A minibinder for a Clostridium multicopper oxidase domain

The starting design was an 87-residue minibinder that laid two helices and two strands against its target, a multicopper oxidase domain-containing protein from Clostridium. All structures and binding effects here were predicted by computation, and experiments might show something different.

The target: MTKVTYNLTFKMPHFNFFTMNGKCYPSTDPLEVCYGDTVKVRFCNIQIHHHPIHLHGHQFKVVGADGFPIRKETQIYKNTILVASEETWAIEFIAKNPGIWPMHCHMPHHVTNNAAPGVGGMFTTVNYIDK

The starting binder: SAAAWRRFRRRLRRLRALALRDPADADELIDFVADALANFNDGGDDDADDEDAEPHHQVIVLRAGGPVNFMVIHVTRYTPRRRRHHQ

Folding the sequences together gives this model.
């Protein structure tokens, strides 16, 4: 029965949809990029929990923290950034790896959470689009 | 500046407290945060040298359950600049 496992448009995640389809949770808007774009992403974590955010398929430079630029000589490449409560971070990557790539909170209960109520939404994708 | 950052965090905390009490206030909190992120002077390439290039902007809200259980993401993307043929 594929009907229940195929619903990618639910407003909130349920155990059944999260665990049965094995697909990325798609209820959030994706980041839409074109090949070759320079992409700057700014995060603000409003929650009380910290969130390590992981971007698949790309490395990014950390270019800002709490609204302050980081000096280019000290910028480092990462694929994960910890965004604590009330912090902001800015990262930058070049869109040179076409595909559909997850960007999500790396906390185990948010990624593998087939049993936790209220989970989901800390997941989106980077989608390459045509110009 | 440090003072601007402290004002941002103080306002963020106040708006979050309001949204915890009344979920209808969450949109104001999201709008405040998205506007603040858009106006940060933090890092990245400066495209001001080529006034023909316009960046694309996107605001994404990663949500979980609850009135303030979200992260606001502001995305700016820049299409690669081409050198103009110039004599």
């Amino acid at each position: 029965m594929t009907k229940v496992t195929y619903n990618l448009t639910f407003k909130m995640p349920h155990f059944n949809f999260f665990t049965m389809n094995g697909k990325c949770y798609p209820s959030t808007d994706p980041l839409e990029v074109c090949y070759g774009d320079t992409v700057k992403v700014r995060f603000c974590n409003i929650q009380i929990h910290h969130h390590p955010i992981h971007l698949h398929g790309h490395q990014f430079k950390v270019v800002g923290a709490d609204g302050f630029p980081i000096r280019k000589e000290t910028q480092i490449y990462k694929n994960t950034i910890l965004v604590a409560s009330e912090e902001t971070w800015a990262i930058e990557f070049i869109a040179k790896n076409p595909g559909i790539w997850p960007m999500h909170c790396h906390m185990p209960h948010h990624v593998t959470n087939n049993a936790a109520p209220g989970v989901g939404g800390m997941f989106t994708t980077v989608n390459y689009i045509d110009k | 500046s440090a003072a601007a950052w402290r004002r941002f965090r103080r306002r963020l905390r106040r708006l979050r407290a309001l949204a915890l009490r009344d979920p209808a206030d969450a949109d104001e909190l999201i709008d405040f945060v998205a506007d603040a992120l858009a106006n940060f002077n933090d890092g990245g390439d400066d495209d001001a040298d080529d006034e023909d290039a316009e960046p694309h902007h996107q605001v994404i809200v990663l949500r979980a359950g609850g009135p303030v259980n979200f992260m606001v993401i502001h995305v700016t993307r820049y299409t690669p600049r081409r050198r103009r043929h110039h004599q």

The binder's second strand, F70 to Y78, paired backbone to backbone with the target from I46 to T38. Along it, binder M71 nestled among target F43, I53, V83 and M122, and binder R77 formed a salt bridge with target D37. The first helix brought arginines to target E86, while the second covered target C44 and I46.

Round 1 tried A2→V + D42→M + Q58→D + T76→S, and predicted affinity fell sharply. No reliable pose emerged. Methionine could not keep binder D42's salt bridge to target R42, and aspartate was unlikely to replace Q58's hydrogen bonds to the target backbone, so either may have contributed.

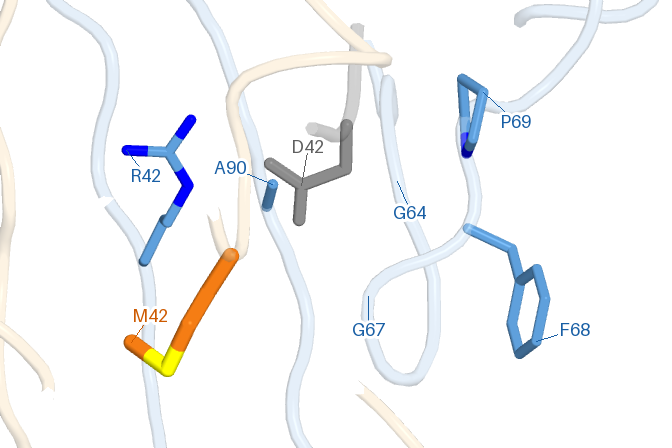
D42→M, overlaid on the earlier pose near target R42 and G67, with the old side chain gray, the new one orange and target residues blue. Each close-up shows one of several predicted models, with close polar atoms joined by dashes; the text follows the consensus of the predictions, so the two can differ.

In round 2, R9→Y + V68→I + F70→I brought a large predicted loss. Both isoleucines stayed near target I46, but tyrosine gave up the salt bridge to target E86. Binder W5 and L12 also lost packing, suggesting a loosened first helix.

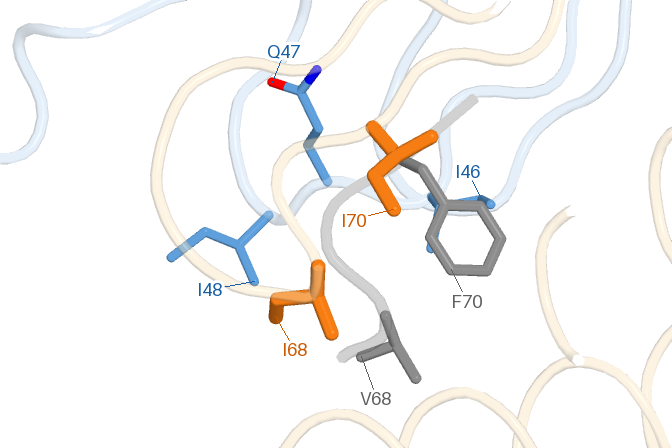
F70→I and V68→I beside target I46, Q47 and I48.

With A64→H + G65→N + I73→D in round 3, predicted affinity dropped steeply. The binder could not be placed with confidence. Its I73 had rested on target F43, and a charge against that aromatic ring was plausibly costly.

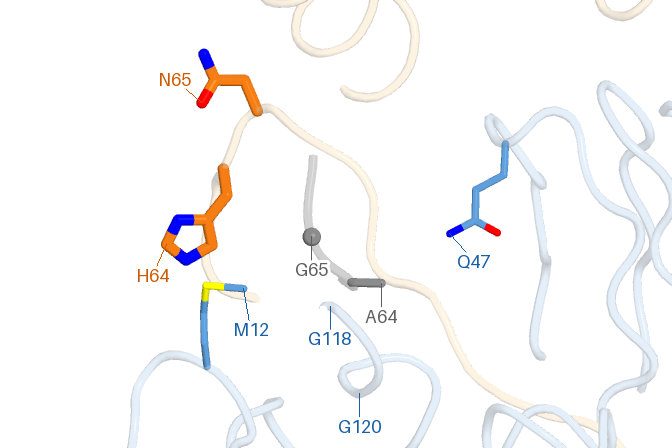
A64→H and G65→N, overlaid on the earlier pose near target Q47, G118 and G120.

Round 4, F40→H + A64→P + P80→D, gave a large predicted loss. Histidine kept phenylalanine's contact with target G67 but not T88, the new proline made no lasting contact, and aspartate only grazed target G36, where P80 had rested. The binder shifted, perhaps for want of that nonpolar packing.

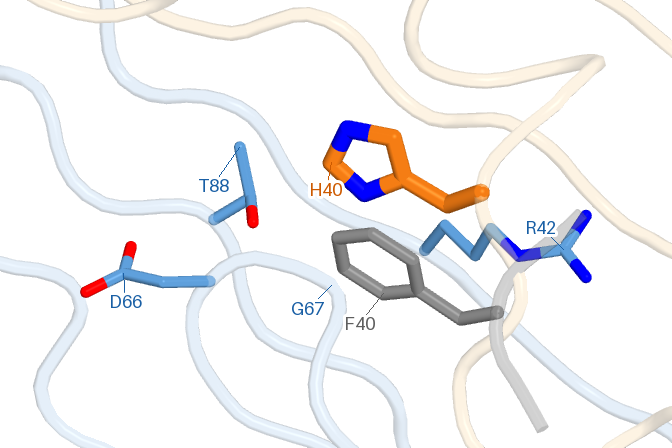
F40→H among target R42, D66, G67 and T88.

Round 5 combined R63→K + F70→M + V75→Y, and predicted affinity fell a long way. Methionine reached target N21 and G22, and tyrosine bonded to the backbone of target E32. However, the pose moved, and binder positions 58, 60 and 63 lost their earlier contacts, suggesting that the first strand had been dislodged.

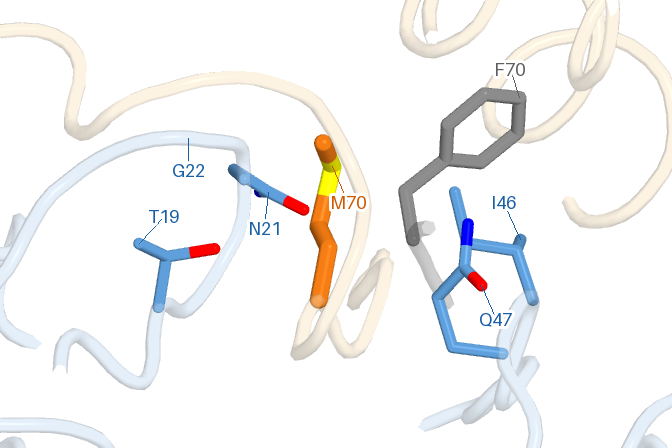
F70→M near target N21, G22 and I46.

In round 6, N39→Q + H74→Y + Y78→W raised predicted affinity. Positions 74 and 78 kept their backbone pairing, while position 39 still made no lasting contact. The broad tryptophan ring added packing on target T38, which also gained a hydrogen bond from binder R83. A better-seated strand end may explain the gain, though no substitution was tested alone. All three were carried forward as the current lead.

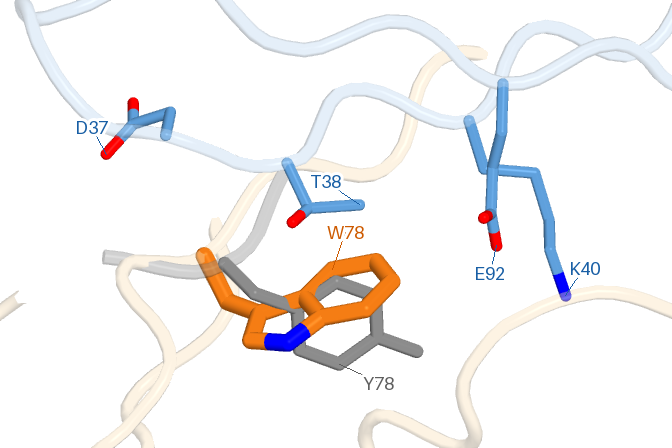
Y78→W beside target D37, T38 and K40.

Round 7 added R9→K + N41→V + F70→L to that lead, at a large cost in predicted affinity. Lysine traded the salt bridge with target E86 for a bond to its backbone, valine only brushed the target, and leucine kept the contacts with target I46. Binder F8 slipped off target C44, but these modest changes did not clearly explain so large a loss.

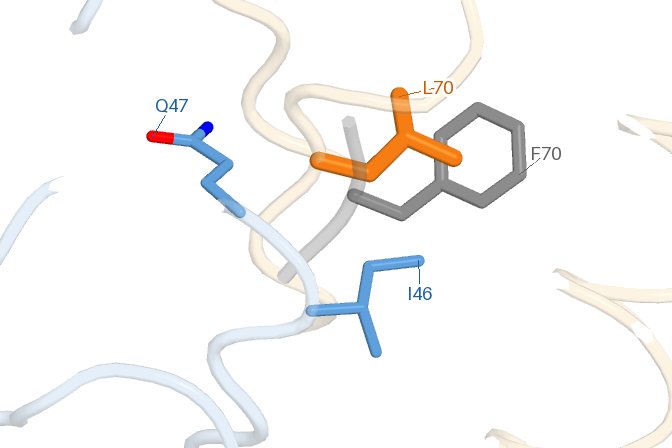
F70→L beside target I46 and Q47.

For round 8, L12→T + A64→L + R77→Q, the result was a predicted loss. Leucine found new packing around target F18 and H51. Threonine, though, left target E86, and neutral glutamine lost arginine's salt bridge to target D37 and much of its packing, which may have outweighed the additions.

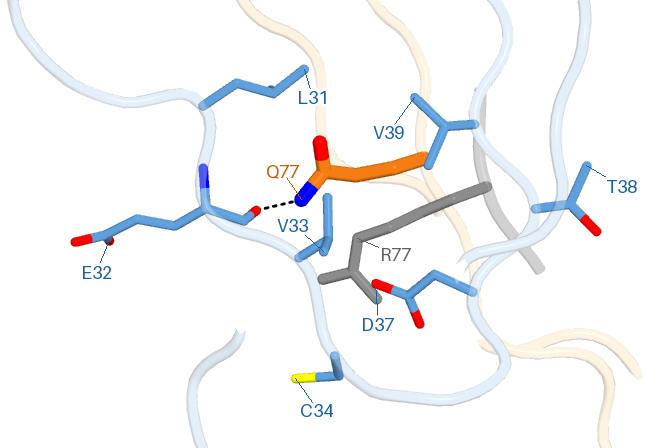
R77→Q among target E32, V33, D37 and V39.

Round 9 tried R9→K + F40→M + N41→V + A64→S, and predicted affinity rose. Where phenylalanine had lain on target G67 and T88, flexible methionine also reached target G64, W89 and A90. Valine settled against target P69, and serine exchanged packing on target M122 for a hydrogen bond to target Q47. Lysine touched target E86 without a salt bridge. Since the lysine and valine had also appeared in round 7, the difference lay in M40, S64, retaining F70, or some combination. This design became the current lead.

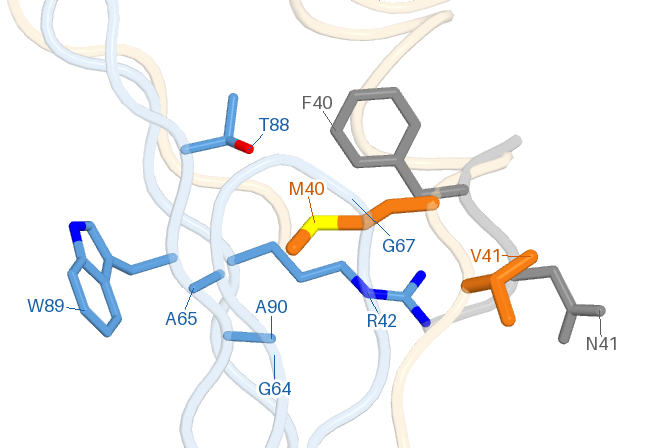
F40→M and N41→V near target R42, G64, G67, T88, W89 and A90.

In round 10, R16→E + A38→G + R63→L + R77→Y produced a large predicted loss. There was no dependable pose to inspect. Binder R16 and R77 had paired with target E86 and D37, so removing both charges and putting an acid near E86 offered a likely explanation.

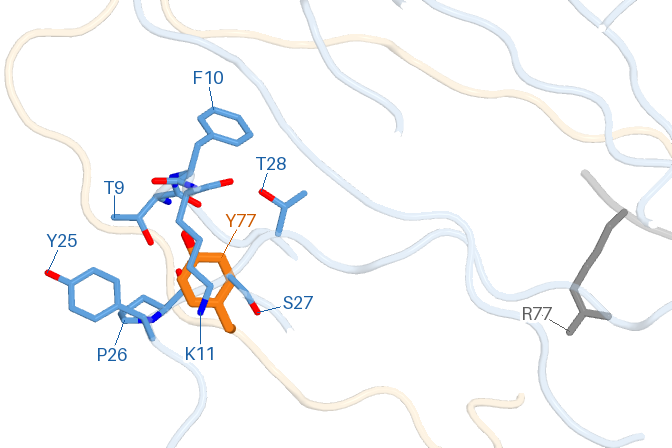
R77→Y, overlaid on the earlier pose, with target F10, K11, Y25 and T28.

Round 11 made K9→A + D42→H + R63→A + N69→Q, and predicted affinity fell. Histidine replaced aspartate's salt bridges to target K40 and R42 with hydrogen bonds, probably a poorer match for that positive pair. Binder position 9 let go of target E86 and the pose moved, although glutamine preserved the contacts with target Q47.

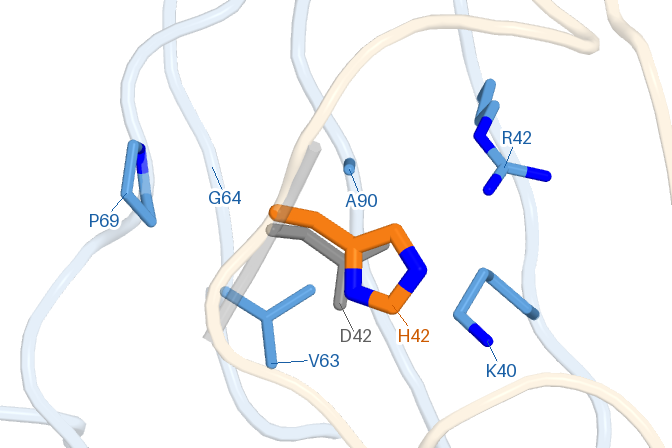
D42→H beside target K40, R42 and V63.

With L29→F + D42→W + F70→M + W78→M, round 12 saw a steep predicted loss. Binder positions 29 and 70 stayed on target I46. The new tryptophan lay against target T88, W89 and A90 but sacrificed aspartate's salt bridges, while M78 lost the packing on target T38 and K40. In the shifted pose, added bulk apparently did not compensate.

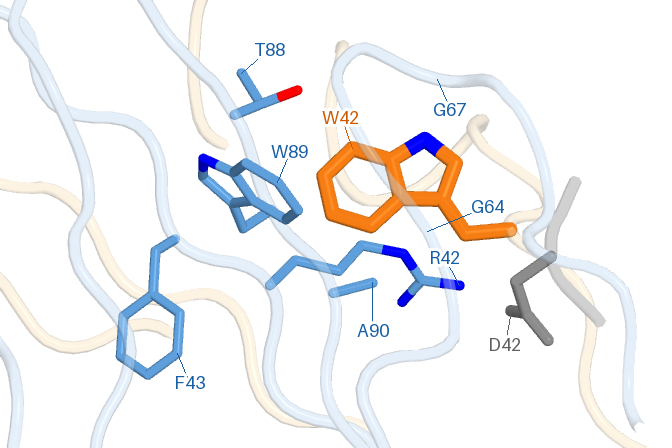
D42→W among target R42, G67, T88, W89 and A90.

Round 13, L62→H + W78→Y + R83→A, lowered predicted affinity greatly. Leucine had sat against target T28, M122 and T124, whereas polar histidine bonded to target K23 in an altered pose. Tyrosine kept only the backbone pairing, and alanine lost arginine's bonds to target G36 and T38. Two separate patches thus seemed to weaken together.

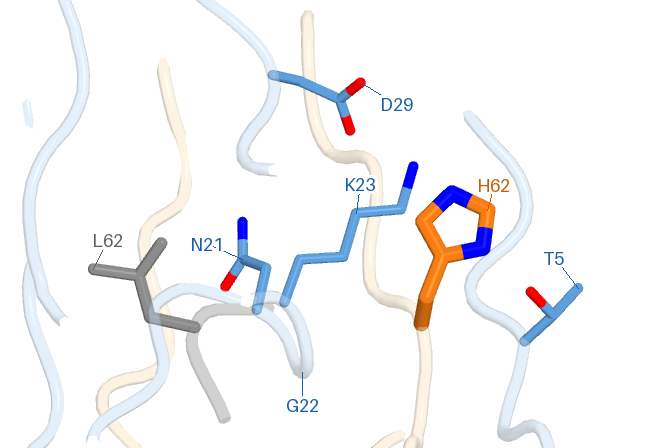
L62→H, with the old binder overlaid on the new pose, near target G22, K23 and D29.

In round 14, L29→V + L37→E + F70→W + M71→E led to a large predicted loss. No trustworthy placement was found. Binder L37 had covered target F43 and C44, and M71 had occupied a largely nonpolar pocket, so the cost of burying glutamates was a likely cause.

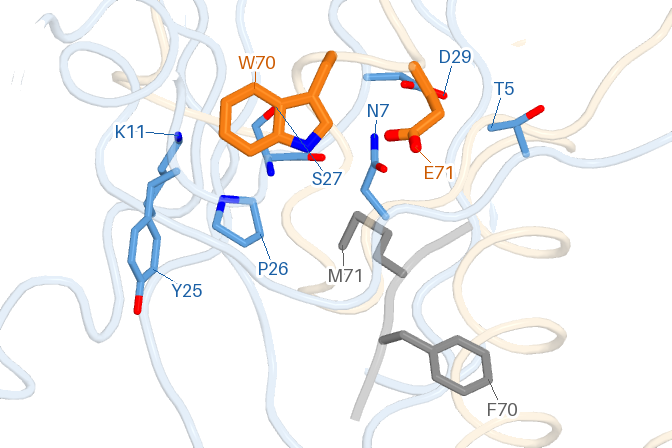
M71→E and F70→W, overlaid on the earlier pose, with target N7, K11, Y25 and D29.

Round 15 tested K9→R + Y74→N + W78→Y, and predicted affinity fell sharply. Asparagine added a hydrogen bond to target R42, but the pose shifted and binder M40 lost its own bond to that residue. Arginine only skimmed target E86, and tyrosine again lacked tryptophan's packing on target T38 and K40, hinting that the larger ring mattered.

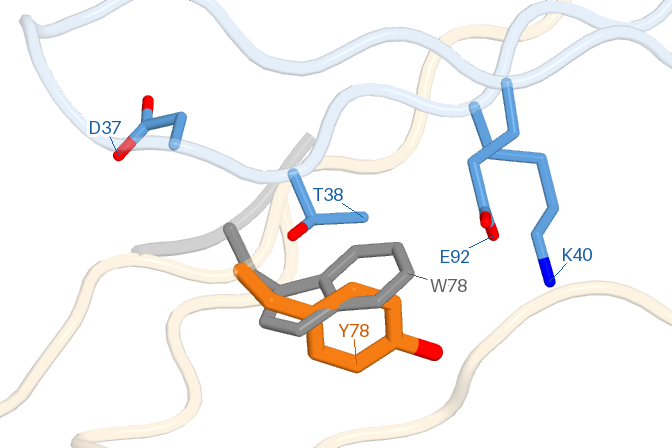
W78→Y beside target D37, T38 and K40.

Round 16, G65→A + V72→M + T76→S, gave a large predicted loss. Backbone pairing survived and methionine added contact with target I46, so the contacts did not explain the result. Possibly the strand missed its beta-branched valine and threonine, or the loop needed glycine's flexibility.

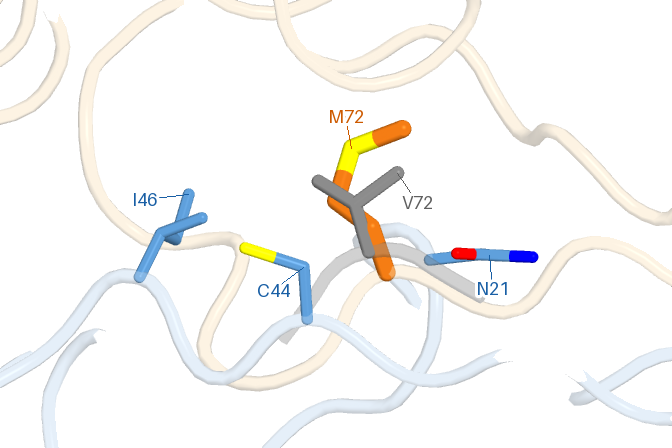
V72→M near target N21, C44 and I46.

The best design was therefore the lead from round 9, with predicted affinity far above the start and a confidently modelled interface. It carried R9→K + N39→Q + F40→M + N41→V + A64→S + H74→Y + Y78→W.

Its sequence: SAAAWRRFKRRLRRLRALALRDPADADELIDFVADALAQMVDGGDDDADDEDAEPHHQVIVLRSGGPVNFMVIYVTRWTPRRRRHHQ

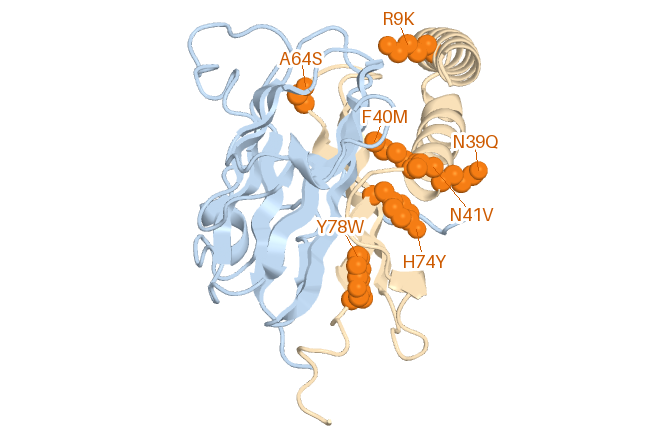
The whole final complex, with the target pale blue, the binder pale orange and side chains that differ from the start as orange spheres.

What did this target want? Substitutions always came in groups, so preferences at single positions remained inferences. The predictions favored a binder strand paired along target T38 to I46, with nonpolar M71 and I73 around target F43, positive R77 at target D37, and the large ring of W78 over target T38 and K40. Around that strand, they favored hydrophobic binder L37 and L62, flexible M40, small polar S64, acidic D42 facing target K40 and R42, and helix arginines at target E86.

The predictions argued against putting acids into the nonpolar contacts or giving up the salt bridges of binder D42 and R77. Every variant that replaced binder F70 also fared far worse, even when the contact with target I46 survived. Overall, they favored new contacts that left the pose and its main anchors in place.